# Editing a nanobody against a YdeI/OmpD-associated protein

The target is a bacterial bacteriocin-protection protein of the YdeI/OmpD-associated family.

Target sequence: MSQRNTRLPEPSRAQAPRERALVEAPGDTSAEGSRLSSETRSFETPLQLEAWLASHHATKQELWVRMFKKESGMPTVTWSDCVVAAIAWGWIDGQRKSLDDVSFLQRLTPRRAKSNWSKKNCEHAERLIAEGRMQPSGLAHVEAARQDGRWERAYAGSSEMVIPDDFLEALQKDPAASAFFATLDRRNLFAIYLRLQTAKRPETRQKRITTLIAELAGGKAIH

Starting nanobody, numbered sequentially: QVQLQESGGGLVQPGGSLTLSCAASGYTNNTIHTGWFRQAPGKENEGVAAIIFTIDSITYADSVKGRFTISRDNAKDTVYLRMNSLKPEDTAIYYCASFTRDYEKKYGRFYWGQGTQVTVSS

Co-folded model of the target and the binder:
């Protein structure tokens, strides 16, 4: 996220035939082998999503939220709703992918113990705590991040996306990677920043540099 | 520190042309590349064109090849994007970005302009 962008990106809210807004019953059956699994749900309101998380946050390992595009006119949770609800229960938003002409999927998963925090997500967490909406599972992740420096680091302006010299020296030796690097959007640049910033051992760092350069040379987006 | 100022955006009819300018000021030594990005409403930011100074190369997104031309005026520290045969799908906010290396601090960083609106409609 750029420092100039204080508003969360919102996915398109497409209209589609209305999916039931559900708190899923335990043991409900889903079709096997389809792109929709027992872990795929749609919600009309944030409260419905929060109810699902209340029931399942400790036992499930993923949720794909079906969200409808703006053109569909269907009521649907937004990407911001997913982010806030996930934080409250110790989960995090992840991969997004297309499903059909009127909808897409947003993946939510439990937050890993050492998962990084963005400034915006820290602000969401602080608001949730102040409103009395933060849950014990979410608060545990906040406290861990405060204790080990991740919270402070999130506020220190990581959005400036500095790229270290060792990567740059490797990059400039590869003309194809250099050309593709020059076209990367802010999201992909931030992903490179994070992969390099979080590499603590020299061997891991060198492997990540080599992998990143190869991906860029092949024209593969990082995010 | 580098500051970038875009200009040249506006309203144009389909098939029309615009030229965007990106004037750099401040500390512009050691620039590795300068490029143009765009963001249409409800869509992700995408790279459009770039000049990579360290390898004397120009690259374009497939969607604009043959229609857009990026160029540089070294005397004015200005990079241009000439956009021809504009289509409604080219409507976006266009951002200039420059990637500049700091050899003393041993890193590179991006500097971004504020953006200029290009609208292609009848």
């Amino acid at each position: 996220m750029s420092q100039r962008n204080t508003r969360l990106p919102e996915p398109s809210r497409a209209q589609a035939p209305r999916e039931r807004a559900l708190v899923e019953a335990p043991g409900d059956t889903s079709a096997e082998g389809s792109r929709l699994s027992s872990e795929t749900r749609s919600f009309e309101t944030p409260l419905q999503l929060e109810a699902w998380l209340a029931s399942h946050h400790a036992t499930k390992q993923e949720l794909w939220v079906r969200m409808f595009k703006k053109e569909s006119g269907m009521p649907t949770v937004t990407w911001s709703d997913c982010v806030v609800a996930a934080i409250a229960w110790g989960w995090i938003d992840g991969q997004r992918k297309s499903l059909d002409d009127v909808s897409f999927l947003q993946r939510l998963t439990p937050r890993r113990a050492k998962s990084n925090w963005s400034k915006k997500n820290c602000e969401h967490a602080e608001r949730l705590i102040a409103e009395g909406r933060m849950q014990p599972s979410g608060l545990a992740h906040v406290e861990a991040a405060r204790q080990d420096g991740r919270w402070e680091r999130a506020y220190a302006g990581s959005s400036e996306m500095v790229i270290p010299d060792d990567f740059l020296e490797a990059l400039q030796k590869d003309p194809a990677a250099s050309a593709f690097f020059a076209t990367l959007d802010r999201r992909n640049l931030f992903a490179i920043y994070l992969r390099l910033q979080t590499a603590k051992r020299p061997e891991t760092r060198q492997k990540r540099i080599t992998t990143l350069i190869a991906e860029l040379a092949g024209g593969k987006a990082i995010h | 520190q580098v500051q970038l100022q875009e200009s040249g955006g506006g309203l144009v009819q389909p098939g029309g042309s615009l030229t965007l300018s990106c004037a750099a000021s401040g500390y512009t030594n050691n620039t590795i590349h300068t490029g143009w990005f765009r963001q249409a409403p409800g869509k992700e930011n995408e790279g459009v064109a770039a000049i990579i100074f360290t390898i004397d190369s120009i690259t374009y997104a497939d969607s604009v090849k043959g229609r857009f031309t990026i160029s540089r005026d070294n005397a004015k520290d200005t990079v241009y994007l000439r956009m021809n045969s504009l289509k409604p799908e080219d409507t976006a906010i266009y951002y200039c970005a420059s990637f500049t290396r700091d050899y003393e601090k041993k890193y590179g960083r991006f500097y971004w302009g504020q953006g200029t609106q290009v609208t292609v409609s009848s």

Every structure and binding outcome here is computed, and nothing has been measured.

## 1. I52A

Per the model, I52A leaves binding about level with the starting design. In CDR2, I52 rests against target A179 and A182, whereas alanine only grazes A182. Binder I55 picks up target S178 and A179, and binder T59 reaches target T183, which may offset the loss. The starting design remains the current lead.

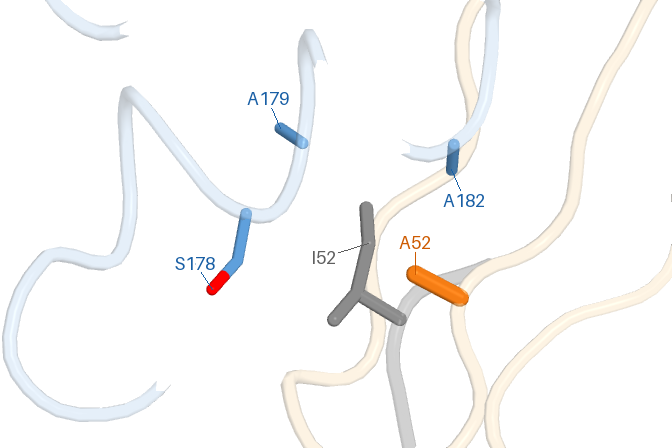
I52A, with the old side chain in gray, the new one in orange, and target S178, A179 and A182 in blue. These views use one predicted model apiece and draw its polar contacts as dashes; only those that persist from model to model count as bonds in the text.

## 2. Y107G

The Y107G design is a better predicted binder than the current lead. This CDR3 position gives up its packing against target V162 but keeps its backbone hydrogen bond to target D165, and binder R109 now meets V162. Glycine may let the loop settle more comfortably while a neighbor covers the valine. Y107G carries forward.

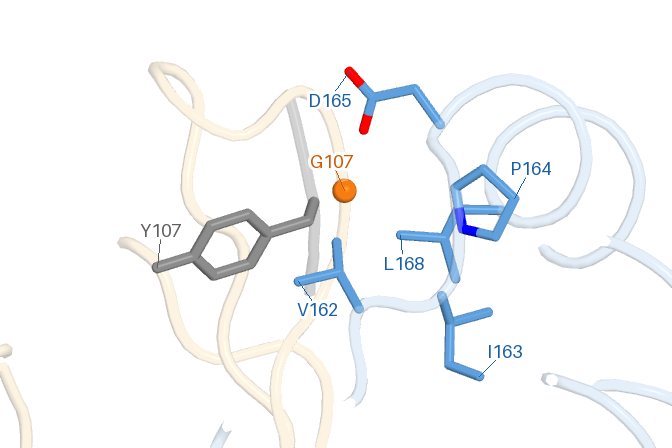
Y107G beside target V162, I163, P164, D165 and L168.

## 3. G107Q and G108A

What G107Q and G108A do together is reduce predicted binding. The backbone hydrogen bonds to target D165 and I163 survive, while the glutamine adds contact with target V162 and the alanine with target L168. Added contact evidently isn't enough. The loop may favor glycine's backbone freedom, though neither edit is isolated, and both are dropped.

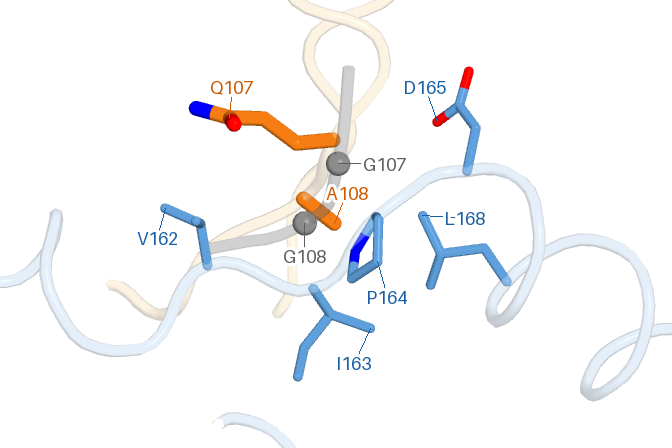
G107Q and G108A with target V162, I163, D165 and L168.

## 4. R109Y

Put simply, R109Y is expected to make the nanobody stick less tightly. In CDR3, R109 hydrogen-bonds to the backbone of target S159 and lies against S159 and V162. Tyrosine packs against target E160 and V162 without that bond. The lost bond or an awkward fit of the rigid ring could be responsible. The current lead stands.

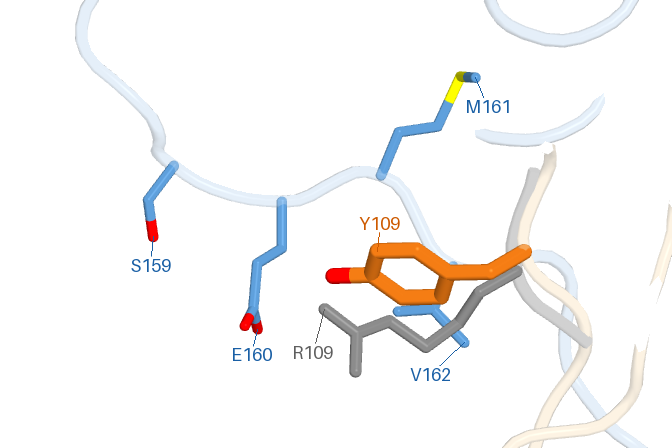
R109Y alongside target S159, E160, M161 and V162.

## 5. K105T and R109G

With K105T and R109G, modelled binding moves downward. Threonine keeps the CDR3 lysine's contact with target V162. Glycine loses the arginine's hold on target S159 and V162, merely brushing M161, and the nanobody shifts on the target. Stripping the side chain from 109 is a plausible cause, but K105T also removes a charge. Neither edit is kept.

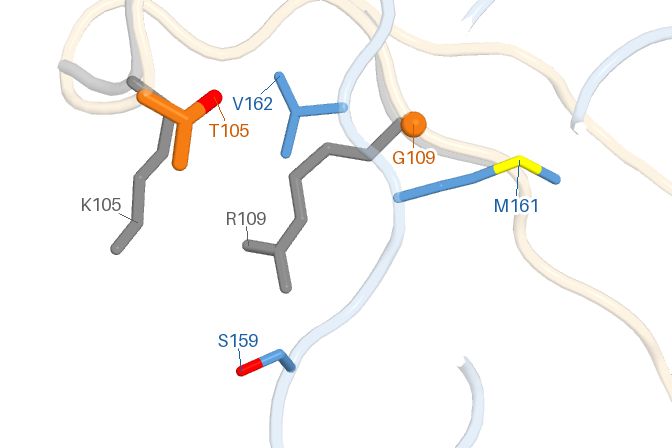
K105T and R109G near target S159, M161 and V162.

## 6. F99Y and G107P

The design with F99Y and G107P is a far worse predicted binder than the current lead. Before the edits, CDR3's F99 sits against hydrophobic target I163, L168 and F181, and binder G107 hydrogen-bonds to target D165. Afterward the nanobody cannot be placed reliably, so there are no new contacts to read. Proline restricts the backbone and lacks an amide hydrogen, which could disrupt the loop, and tyrosine's hydroxyl may suit the greasy patch poorly. Both are discarded.

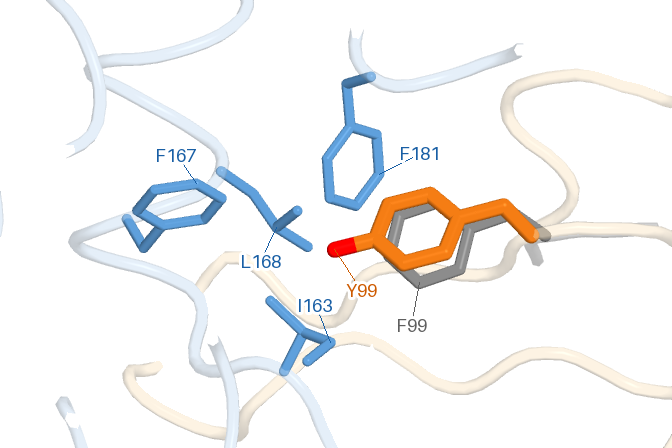
F99Y laid onto the earlier design's pose, with target I163, F167, L168 and F181.

## 7. H33Y and I55L

Basically, H33Y and I55L leave predicted binding about where it was. In CDR1, tyrosine meets target F181 and A182 just as histidine does. In CDR2, leucine keeps target P175 and adds S178. The pose shifts, with binder N45 reaching target D185 and binder R101 leaving target L168, so gains and losses may cancel. The current lead is unchanged.

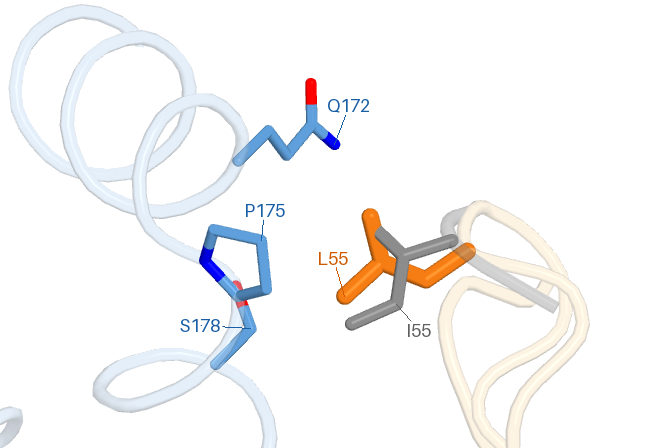
I55L with target Q172, P175 and S178, the old binder laid onto the new pose.

## 8. H33F and A50F

H33F and A50F loosen the nanobody's predicted grip. Position 33 still contacts target F181 and A182. In CDR2, A50 only skims target A182, while phenylalanine presses against A182 and T183. Since design 7 tolerates a larger ring at 33, crowding at 50 seems the likelier problem, though it isn't tested alone. Neither edit stays.

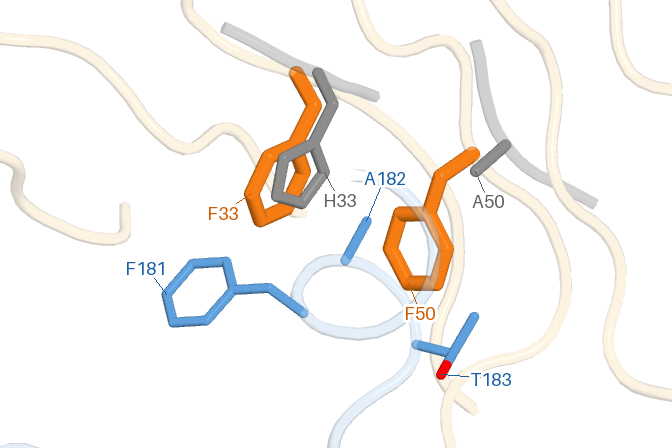
H33F and A50F against target F181, A182 and T183.

## 9. F99Y and Y111Q

Per the model, binding falls after F99Y and Y111Q. Tyrosine at 99 keeps target I163, L168 and F181 and adds L189, while CDR3 position 111 has no consistent target contact either way. The contacts don't explain the drop. Burying a hydroxyl could be costly, or Y111 could be supporting the loop. The current lead stands.

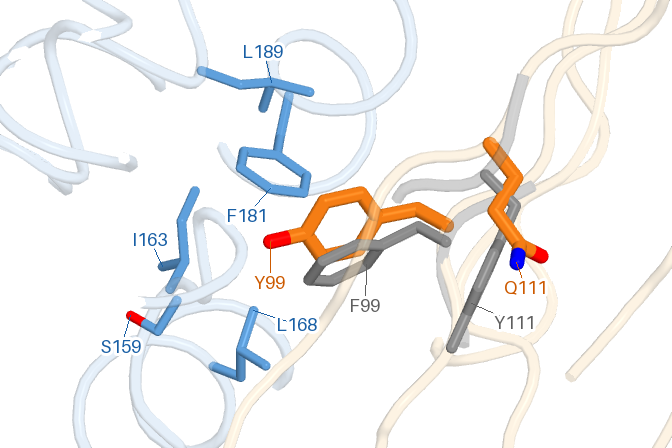
F99Y and Y111Q with target S159, I163, L168, F181 and L189.

## 10. K105R and G108L

K105R with G108L gives a much poorer predicted binder. In the current lead, K105 touches target V162 and G108 pairs backbone to backbone with target I163, but the edited design has no trustworthy placement. Lysine to arginine is conservative, so the likelier trouble is leucine's bulk where the two backbones meet. Both edits are dropped.

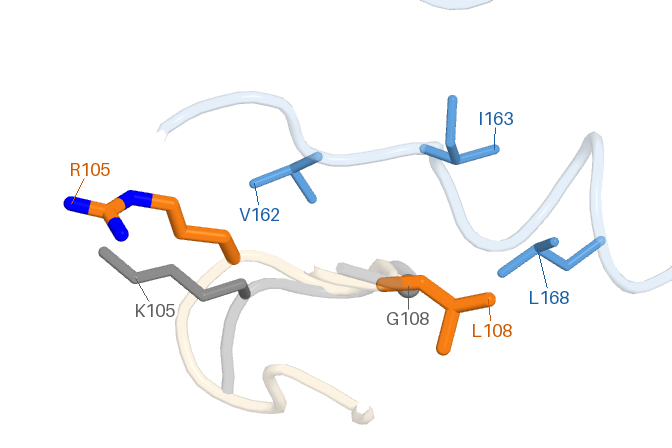
K105R and G108L near target V162, I163 and L168.

## 11. I55L and I58T

What I55L and I58T do is boost predicted binding. Leucine contacts target P175 as isoleucine does, and position 58, also in CDR2, makes no lasting target contact before or after. Neighboring binder T59 gains target A179, so the loop may be seated better, although neither edit can be credited alone. Both carry forward.

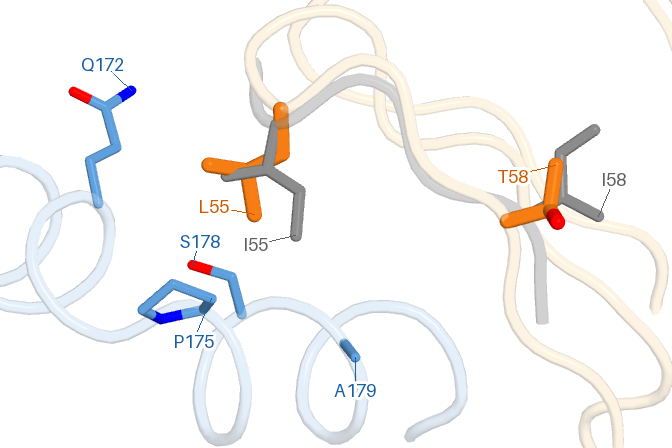
I55L and I58T with target Q172, P175, S178 and A179.

## 12. I52W and T59S

Put simply, I52W and T59S are expected to make the nanobody stick far less tightly. In the current lead, I52 covers target A179 and A182, and binder T59 also touches A179. No dependable complex emerges after the edits. Those small helical alanines allow a close approach, which probably leaves too little room for tryptophan, and serine may give up some packing too. Neither edit is kept.

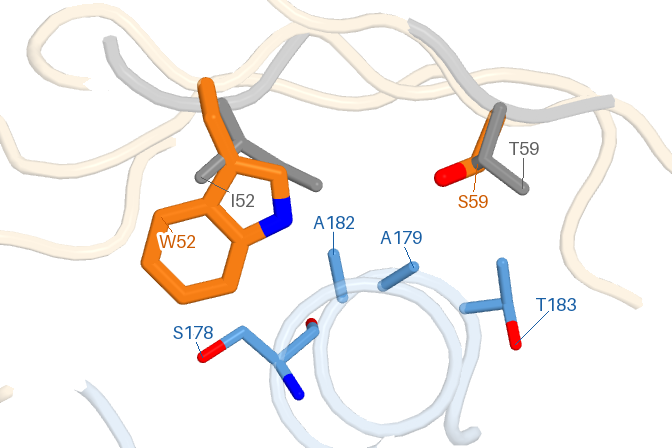
I52W and T59S laid onto the earlier design's pose, with target S178, A179, A182 and T183.

## 13. F99L and R109I

After F99L and R109I, modelled binding moves upward. Leucine only grazes target L168 and F181 and loses the phenylalanine's contact with I163, but binder I32 now reaches L168. Isoleucine at 109 keeps target V162 while giving up the salt bridge that arginine makes to target E160 in the current lead. A compact hydrophobic side chain may suit that valine, and a smaller residue at 99 may let CDR1 approach. Their separate effects are unknown, and both carry forward.

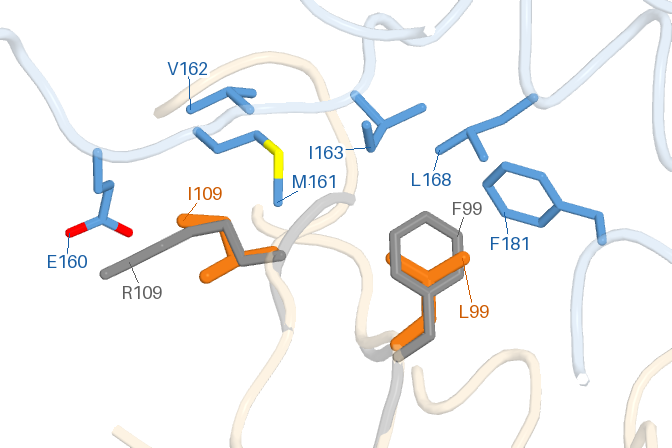
F99L and R109I with target E160, V162, I163, L168 and F181.

## 14. G107Y

The G107Y design is a far worse predicted binder than the current lead. Restoring tyrosine regains packing against target V162, but the backbone hydrogen bond to target D165 disappears, and binder K105 loses V162. The starting design holds that bond even with tyrosine, so the ring's cost probably depends on its neighbors. Glycine stays.

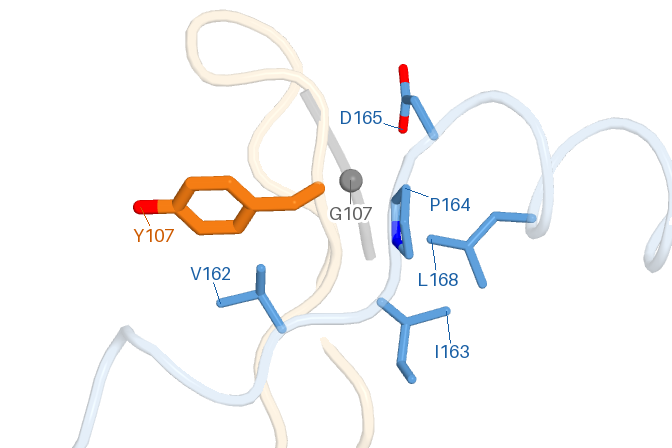
G107Y beside target V162, I163, P164, D165 and L168.

## What this target wants from a binder

The best overall is design 13, which carries I55L, I58T, F99L, Y107G and R109I. It is predicted to bind far better than the start, with a confidently modelled interface.

Final sequence: QVQLQESGGGLVQPGGSLTLSCAASGYTNNTIHTGWFRQAPGKENEGVAAIIFTLDSTTYADSVKGRFTISRDNAKDTVYLRMNSLKPEDTAIYYCASLTRDYEKKGGIFYWGQGTQVTVSS

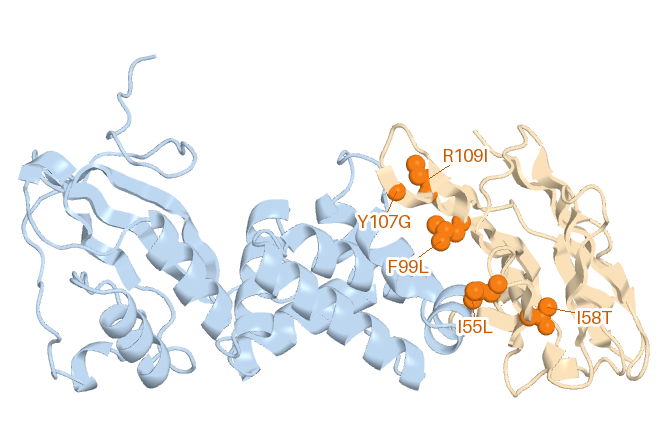
The final complex, with the target in pale blue, the binder in pale orange, and side chains that differ from the start as orange spheres.

The predictions favor a CDR3 that grips through its backbone, with binder K106 and G107 bonding to target D165 and binder G108 to target I163. Glycine fares best at both 107 and 108, though only 107 is tested alone. Around them, binder I109 covers target V162, binder F110 meets target I163, F181 and L189, and binder I32 meets target L168. Medium-sized aliphatic residues at 99 and 109 are favored as a pair.

Along target P175 to A182, the favored design uses small or medium side chains: H33, A50, I52, L55 and T59. Framework aromatics extend the interface, with F37 on target T183 to D185 and W112 on target R186 and L189. Binder E44, R101 and K105 form salt bridges with target R187, D165 and E160, respectively, though none is probed separately.

The predictions argue against tyrosine at 107 or 109. On the weaker evidence of paired edits, they also disfavor proline or glutamine at 107, alanine or leucine at 108, glycine at 109, tyrosine at 99, and large aromatics at 50 or 52.